Scientist: The target is an aldolase from Rhodobacterales: MLARGAGFDFCLVDMEHGPLGMDALGQIAASGIAAGYPVWGRVSGPASADLARVLDCGASGLIVPHVDSAEDARRIVRACRFAPLGKRSLPAPLPALDYALLPAVKFCEDAGRNVIIAAMIESAAGLEAAPEIAAVEGIDLLVIGTNDLADGLGLRGQPDHTDMRAAFHRVAQAAAHHGKDFGVMGLPPHLVKSHAPDATWIVATNDTNLMIEGGATAIGRFCN

The starting nanobody, numbered sequentially along its chain, is: QVQLVESGGGLVQVGGSLRLSCVVSGSTFDNRLIGWYRQAPGKRREMVADIWGKLSPMYAGSVKGRFTISRDNAKKTSYLQMNNVKPEDTGVYYCRLIDDGDYWGQGTQVTVSS

The two are predicted to dock like this:
């Protein structure tokens, strides 16, 4: 709820690089549903056992890192979409549907319509495959993981490099060509206009950085 | 001082071929992302093709198999070979360079007549 009060449009629970597990995601997502506030989850990759479970817990969006091929994207769709697009199992009534008891067809339509599936592009292989990844029906969003992509291109710490700008543009065009949205994670704010002017989804910061920056500012007020 | 100049536009009959050129000055050009875009009257400018370094060229679905993008680093020139053109290929074609900035040419008109 603090993220909503600060003016953020959604909250991301990062299960890839943080200590948070499915129990924490479930509690945060339930609170988000009650408040009408979108909660997203990030899993460990296309082979994660948690792909559908993040959605079943009531997340409005799923971020899958390390998507390096169209086959990875199809694996995600298979796990995360109901038939005919995929093979997602029919669960008990879901938090995202206010636990309504619905006929199976209506249930699948409502649950599927309420979620966004994002494939993260963060490697040289993912960059090469971005057009084919974007073409996969059931993927809604391509997201660049800026730091990992830079590292995979030999540009660690150089997000302003010309090749980074070109990579962002190429992924954005691949998404746009297939009618998909484009997003960024870890891009410095001053580079958004130059690298990602078409981005509709942005991870602005995280709680660790906010605590450090806010703490430094608060302490600084007493050091005058 | 980066400048892009398109040429080779004109009138072409349905099913015909046309080759567009984009000459770049004021840039190193090598390994930069070069794209071709087009805009029909009353429509948004859309990507047609791009080429970047050693990655496979990317094409819009509507032109894939008919158009070919290429580059000549020695001449600092990108080419768009347009084969089997259709009436929907009519529009102003723009060259775009991603370098230290985002640079556009002035455009060249392509008109496909039946």
């Amino acid at each position: 709820m603090l993220a909503r009060g600060a003016g953020f449009d959604f909250c991301l629970v990062d299960m890839e690089h943080g200590p948070l597990g499915m129990d924490a995601l479930g509690q945060i997502a339930a609170s988000g549903i009650a408040a009408g506030y979108p909660v997203w989850g990030r899993v460990s990759g296309p082979a994660s056992a948690d792909l559908a479970r993040v959605l079943d817990c009531g997340a409005s969006g799923l971020i899958v890192p390390h998507v390096d091929s169209a086959e990875d994207a199809r694996r995600i769709v298979r796990a995360c979409r109901f038939a005919p697009l995929g093979k997602r199992s029919l669960p008990a009534p879901l938090p995202a549907l206010d636990y309504a008891l619905l006929p199976a067809v209506k249930f699948c339509e409502d649950a599927g319509r309420n979620v966004i599936i994002a494939a993260m592009i963060e490697s040289a292989a993912g960059l090469e495959a971005a057009p084919e990844i974007a073409a996969v029906e059931g993927i809604d969003l391509l997201v660049i993981g800026t730091n990992d992509l830079a590292d995979g291109l030999g540009l660690r710490g150089q997000p302003d490099h010309t090749d980074m700008r070109a990579a962002f543009h190429r992924v954005a065009q691949a998404a746009a060509h297939h009618g998909k949205d484009f997003g960024v994670m870890g891009l410095p704010p001053h580079l958004v206009k130059s690298h990602a002017p078409d981005a509709t989804w942005i991870v602005a910061t995280n709680d660790t950085n906010l605590m450090i920056e806010g703490g430094a500012t608060a302490i600084g007020r007493f050091c005058n | 001082q980066v400048q892009l100049v398109e040429s080779g536009g004109g009138l072409v009959q349905v099913g015909g071929s046309l080759r567009l050129s984009c000459v770049v000055s004021g840039s190193t050009f090598d390994n930069r992302l070069i794209g071709w875009y087009r805009q029909a009257p009353g429509k948004r400018r859309e990507m047609v093709a791009d080429i970047w370094g050693k990655l496979s060229p990317m094409y819009a679905g509507s032109v894939k198999g008919r158009f070919t993008i290429s580059r000549d680093n020695a001449k600092k020139t990108s080419y768009l070979q347009m084969n089997n053109v259709k009436p929907e290929d009519t529009g102003v074609y723009y060259c775009r360079l991603i370098d230290d900035g985002d640079y556009w040419g002035q455009g060249t008109q392509v008109t496909v007549s039946s």

All structures and binding outcomes here are computed, not measured.

Is the Trp52Ile variant a stronger binder?

Colleague: No, it's predicted to be far weaker. The binder's Trp52, in CDR2, lies against the target's Leu127, Asp163, Ala166 and Ala167. With isoleucine, no reliable binding arrangement emerges, probably because it can't cover that broad helical patch.

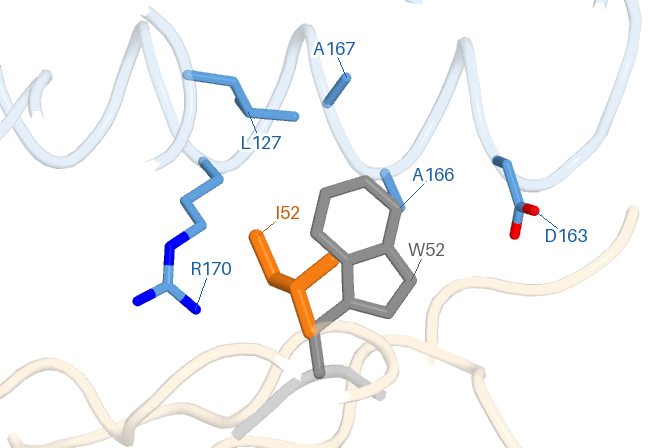
Trp52Ile is overlaid on the earlier pose near Leu127, Asp163 and Ala166, with the old side chain gray, the new one orange and target residues blue. These views use one predicted model apiece and draw its polar contacts as dashes; some don't hold up in repeat predictions, and the text doesn't count them.

Scientist: Where does Arg32Leu with Gly101Ile fall: stronger, weaker or unchanged?

Colleague: Stronger, by prediction, so this becomes the reference, the design that further mutations build on. Before and after, CDR1 position 32 only grazes target Thr162, and CDR3 position 101 only grazes target Arg165. The benefit may be indirect: binder Lys54 gains a salt bridge to target Asp163, and the backbone hydrogen bond to Arg165 passes from binder Asp100 to Asp99.

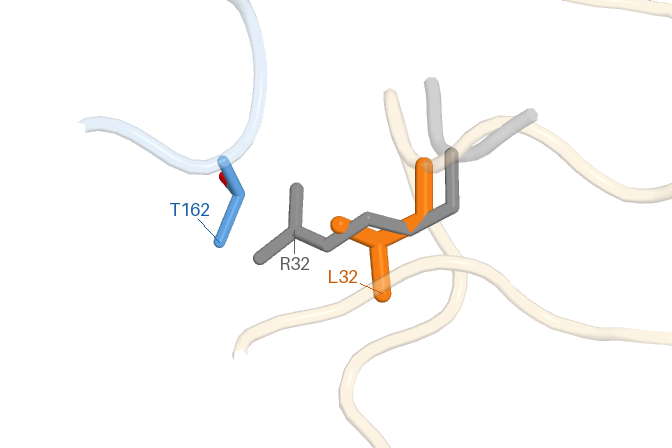
Arg32Leu is shown beside target Thr162.

Scientist: How would you characterise the effect of Trp52Val with Ile98Asn?

Colleague: Very unfavourable: predicted binding suffers greatly, and the nanobody can't be placed with confidence. Valine removes the broad ring, while asparagine puts a polar group where CDR3's Ile98 rests against target Arg165 and His169. Either could hurt, though the isoleucine result suggests that losing Trp52 is enough.

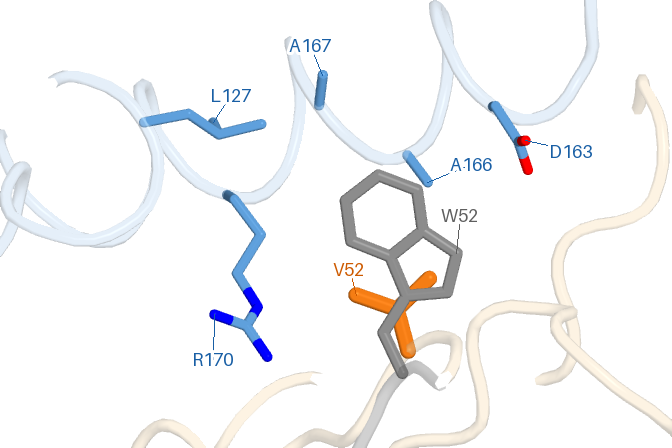
Trp52Val is overlaid on the earlier pose near target Leu127, Asp163, Ala166 and Ala167.

Scientist: Does Asp50Trp weaken binding?

Colleague: Yes, severely, in the prediction. Asp50 in CDR2 forms a salt bridge with target Arg170. Tryptophan removes the charge and adds a bulky ring that may crowd the interface, and no dependable complex results.

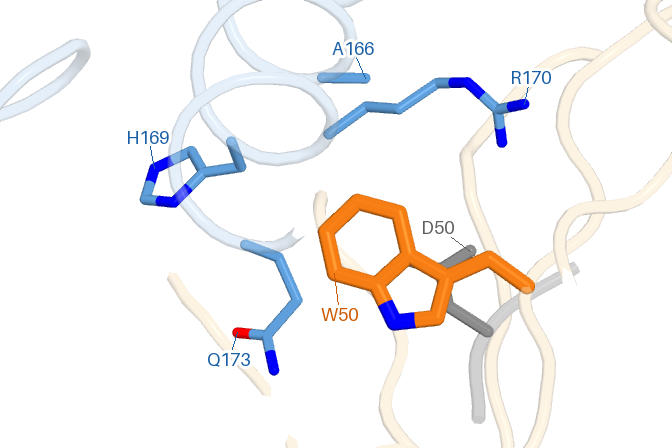
Asp50Trp is shown with target Ala166, His169, Arg170 and Gln173.

Scientist: Does the variant with Ile98Pro and Asp100Thr bind less well than the reference?

Colleague: Yes, it's expected to bind far less well, and its placement is uncertain. Binder Ile98 leans on target Arg165 and His169, whereas Asp100 only skims target Thr162 and Arg165. Proline might cost that packing or distort CDR3, but the two mutations aren't separated.

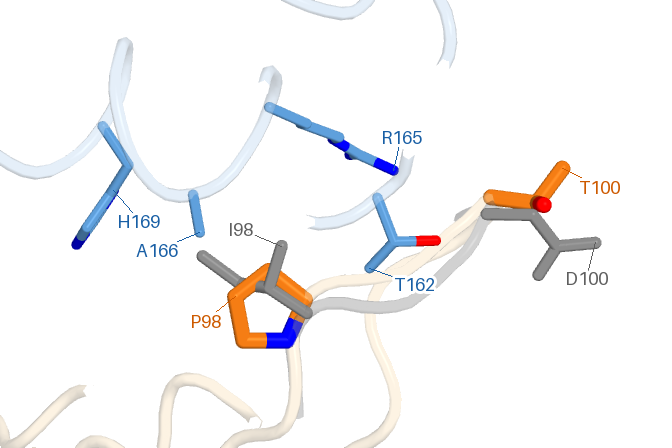
Ile98Pro and Asp100Thr appear with target Thr162, Arg165, Ala166 and His169.

Scientist: Is the Ile101Gly variant a stronger binder?

Colleague: No, it's modelled as weaker. Either residue hardly reaches target Arg165, yet restoring glycine loses binder Lys54's salt bridge to target Asp163 and binder Asp99's backbone bond to Arg165. Since the binder keeps Leu32, this isolates a contribution from Ile101, perhaps through restraining a loop that glycine leaves flexible.

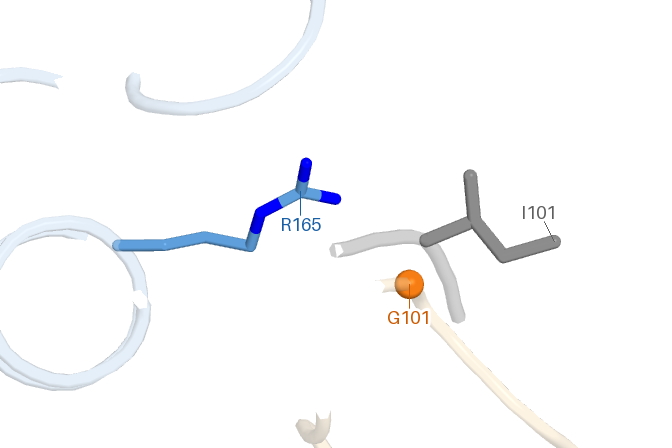
Ile101Gly is shown beside target Arg165.

Scientist: Would you class Leu33Tyr as stronger, weaker or no change?

Colleague: Weaker, by a large predicted margin. Leu33 in CDR1 nestles against target Ala166 and His169. Tyrosine yields no convincing fit, which suggests there is too little room for its longer, hydroxyl-tipped ring.

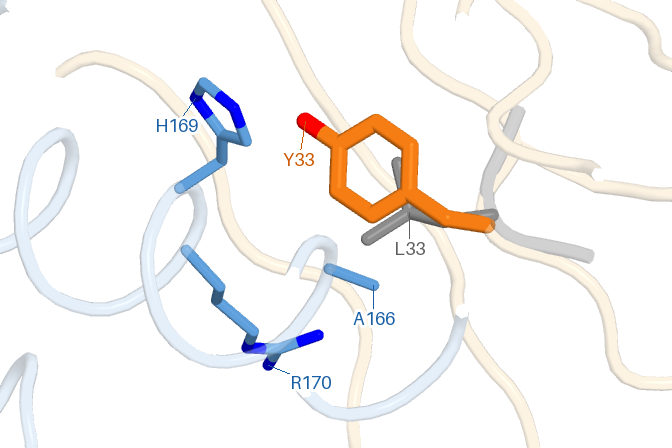
Leu33Tyr appears with target Ala166, His169 and Arg170.

Scientist: What is the effect of Ile98Asp with Asp99Gln?

Colleague: Unfavourable: computed binding falls sharply, with no trustworthy pose. Binder Asp99 holds target Arg165 through a backbone bond, which glutamine could in principle keep. Losing Ile98's hydrophobic contact with target Arg165 and His169 seems the likelier cause, even though aspartate offers the arginine an opposite charge.

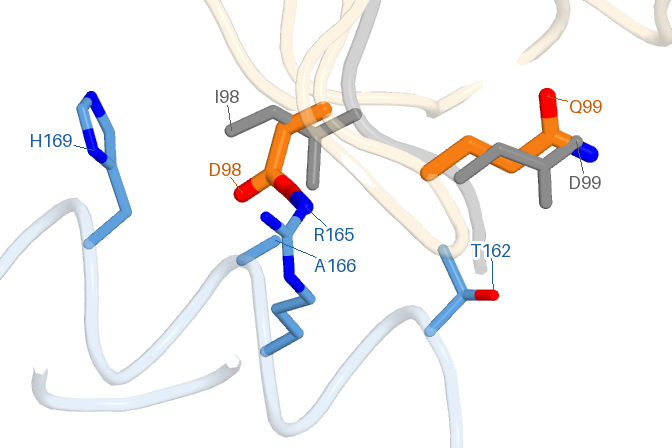
Ile98Asp and Asp99Gln appear with target Thr162, Arg165, Ala166 and His169.

Scientist: Does Leu55Phe weaken binding?

Colleague: No, it's predicted to strengthen it, and this becomes the reference. Leu55 in CDR2 contacts target Leu127, Glu128 and Arg170. Phenylalanine keeps the first two, and binder Asp50 loses its salt bridge to Arg170. Those contacts don't explain the gain, though the flat ring may cover the surface around Leu127 better.

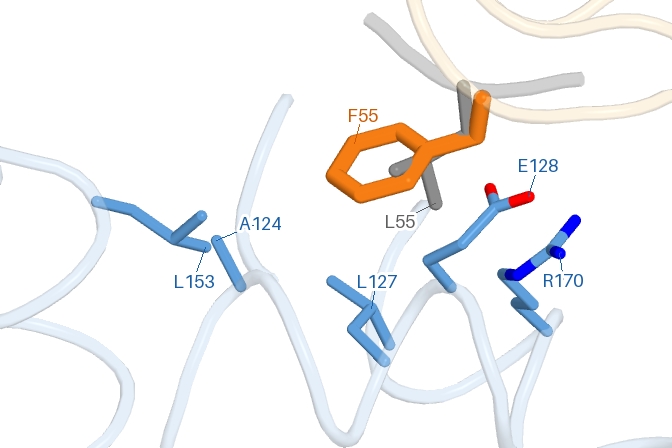
Leu55Phe is shown among target Ala124, Leu127, Glu128, Leu153 and Arg170.

Scientist: Does the Asp99Ser variant bind less well than the reference?

Colleague: No, about as well in the prediction, so the reference stays. Serine keeps the backbone hydrogen bond to target Arg165, suggesting that this CDR3 position doesn't need a negative charge.

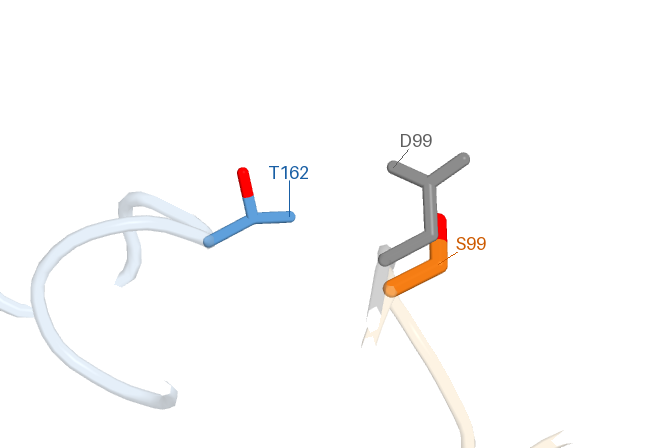
Asp99Ser is shown beside target Thr162.

Scientist: Does Leu33Pro with Asp99Ser make a stronger binder?

Colleague: No, it's expected to bind about as well, and neither mutation is kept. Proline preserves the packing against target Ala166 and His169, and serine the backbone bond to target Arg165. Elsewhere, binder Tyr37 gains a hydrogen bond to target Gln173, while Trp52 loses contact with target Leu127. Compact, nonpolar proline apparently fits where tyrosine doesn't.

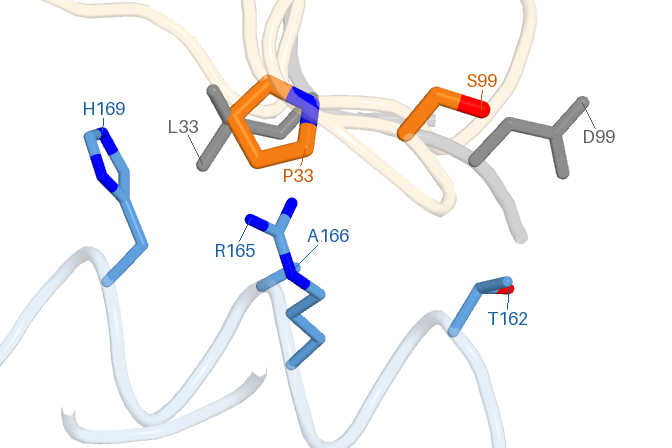
Leu33Pro and Asp99Ser appear with target Thr162, Arg165, Ala166 and His169.

Scientist: Is Asn31His with Trp52Phe stronger, weaker or unchanged?

Colleague: Weaker, as modelled. CDR1 position 31 only brushes target Asp163 either way. Phenylalanine still covers target Asp163, Ala166 and Ala167, but misses Leu127 and Arg170, which tryptophan reaches in the reference. The smaller ring looks like a partial substitute, although the histidine could share the blame.

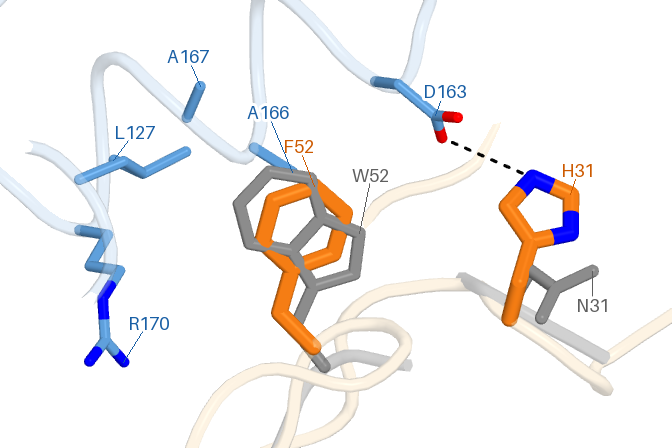
Trp52Phe and Asn31His appear with target Leu127, Asp163, Ala166, Ala167 and Arg170.

Scientist: Characterise the effect of Ser56Ala with Asp102Glu.

Colleague: Unfavourable: predicted binding suffers badly. In CDR2, alanine keeps Ser56's backbone bond to target Arg170 but loses its hydrogen bonding to target Glu128. In CDR3, Asp102 has a salt bridge to target Arg165, while the longer glutamate finds no stable partner. Both mutations look mild, yet each removes a polar link, and either may drive the drop.

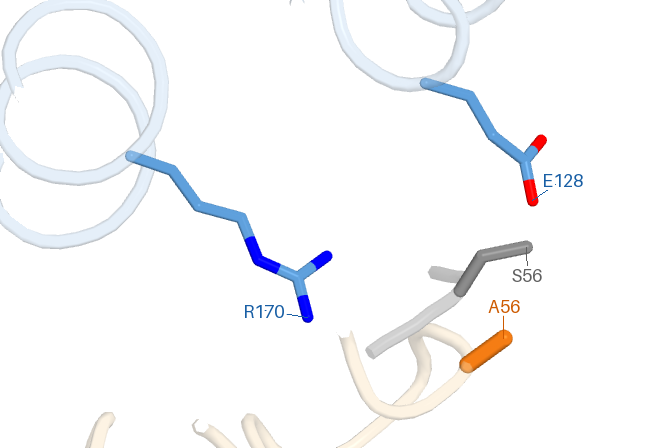
Ser56Ala is shown with target Glu128 and Arg170.

Scientist: Does Asp50Asn with Ile101Arg weaken binding?

Colleague: Yes, it's predicted to. In the reference, Asp50 hydrogen-bonds to target His169, which asparagine scarcely touches. Arginine replaces the helpful Ile101 and brings positive charge near target Arg165, though contact stays marginal. New hydrogen bonds from binder Tyr37 and Asp99, to target His169 and Thr162 respectively, apparently don't compensate.

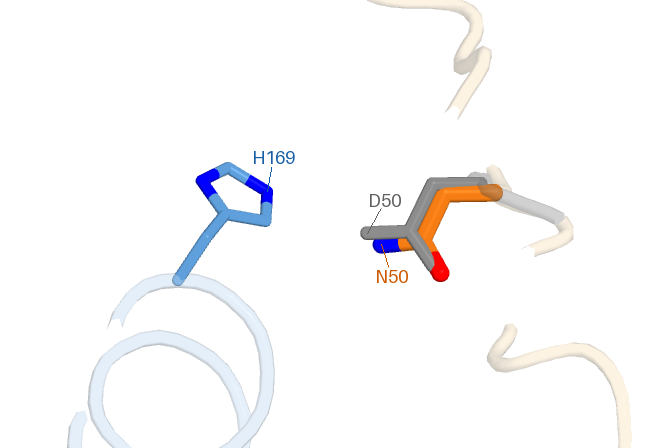
Asp50Asn is shown beside target His169.

Scientist: Does the variant with Phe55Arg and Met58Gln bind less well than the reference?

Colleague: Yes, far less well by prediction, without a credible bound arrangement. Phe55 covers target Leu127 and Glu128, and Met58, also in CDR2, sits among target Pro131, Arg170, Gln173 and Ala174. Making both polar probably strips away hydrophobic packing, though their shares are unknown.

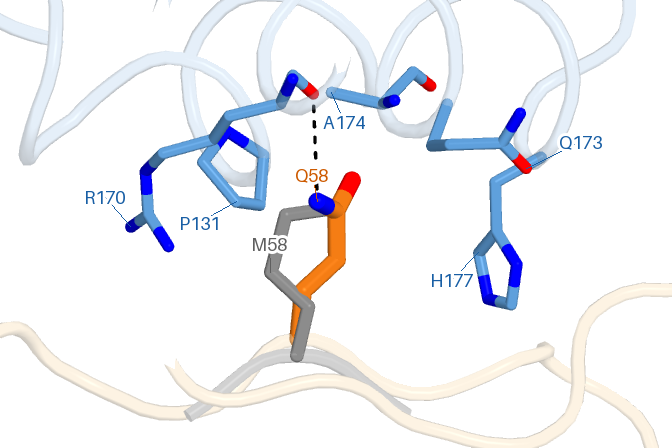
Met58Gln is shown among target Pro131, Arg170, Gln173, Ala174 and His177.

Scientist: Is the Met58Asp variant a stronger binder?

Colleague: No, it's computed to be much weaker. Methionine's close packing with target Pro131, Arg170, Gln173 and Ala174 dwindles to glancing contact. Aspartate is probably too short to fill the space, and its charge costly to bury, even beside Arg170.

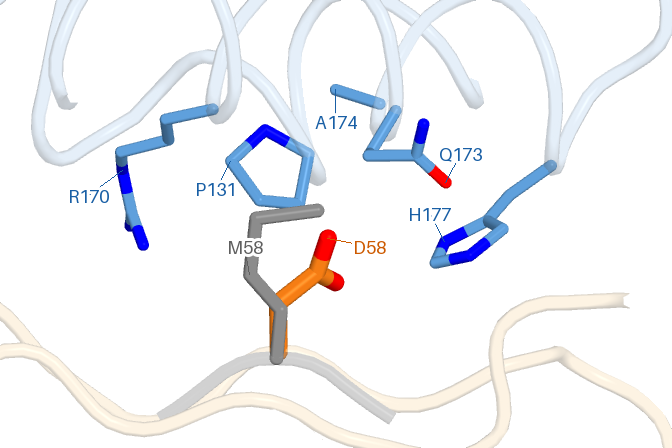
Met58Asp is shown among target Pro131, Arg170, Gln173, Ala174 and His177.

Scientist: Where does Phe55Gly belong: stronger, weaker or no change?

Colleague: Weaker, in the prediction. The ring's packing against target Leu127 and Glu128 disappears, and glycine merely skirts target Glu128 and Arg170. Binder Asp50 regains its Arg170 salt bridge but loses its bond to target His169. Alongside the leucine result, this suggests that a large hydrophobic side chain here outweighs that bridge.

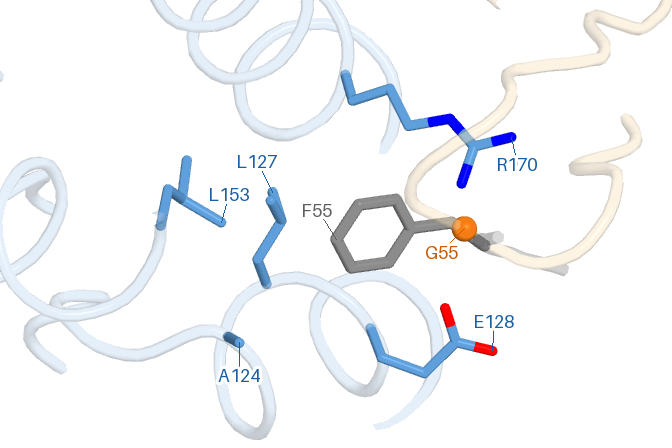
Phe55Gly is shown among target Ala124, Leu127, Glu128, Leu153 and Arg170.

Scientist: Which design comes out best overall?

Colleague: The one carrying Arg32Leu, Leu55Phe and Gly101Ile. It's predicted to bind far better than the start, with moderate confidence in the modelled interface.

Its sequence is: QVQLVESGGGLVQVGGSLRLSCVVSGSTFDNLLIGWYRQAPGKRREMVADIWGKFSPMYAGSVKGRFTISRDNAKKTSYLQMNNVKPEDTGVYYCRLIDDIDYWGQGTQVTVSS

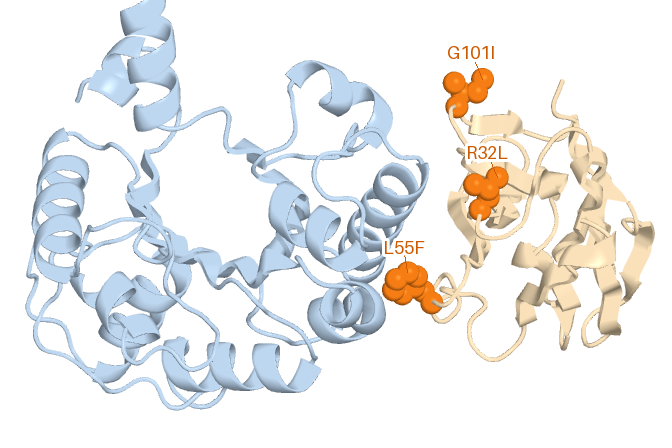
The final complex shows the target in pale blue and the binder in pale orange, with side chains that differ from the start as orange spheres.

Scientist: What does this target want from a binder?

Colleague: The predictions favour broad hydrophobic coverage of its helices by CDR2: tryptophan at 52 over target Ala166 and Ala167, phenylalanine at 55 against target Leu127, and methionine at 58 beside target Pro131 and Ala174. They also favour leucine or proline at binder position 33 and isoleucine at 101, which seems to act indirectly.

Binder Ile98, Asp50, Ser56 and Asp102 look worth keeping, the first for packing and the others for polar links to target His169, Glu128 and Arg165 respectively, though that evidence comes mostly from paired mutations. Binder position 99 accepts aspartate or serine.

On the binder, the predictions argue against shrinking 52 or 55, putting bulky rings at 33 or 50, leaving glycine at 101, and trading hydrophobic packing at 58, or probably 98, for a negative charge simply because a target arginine is nearby.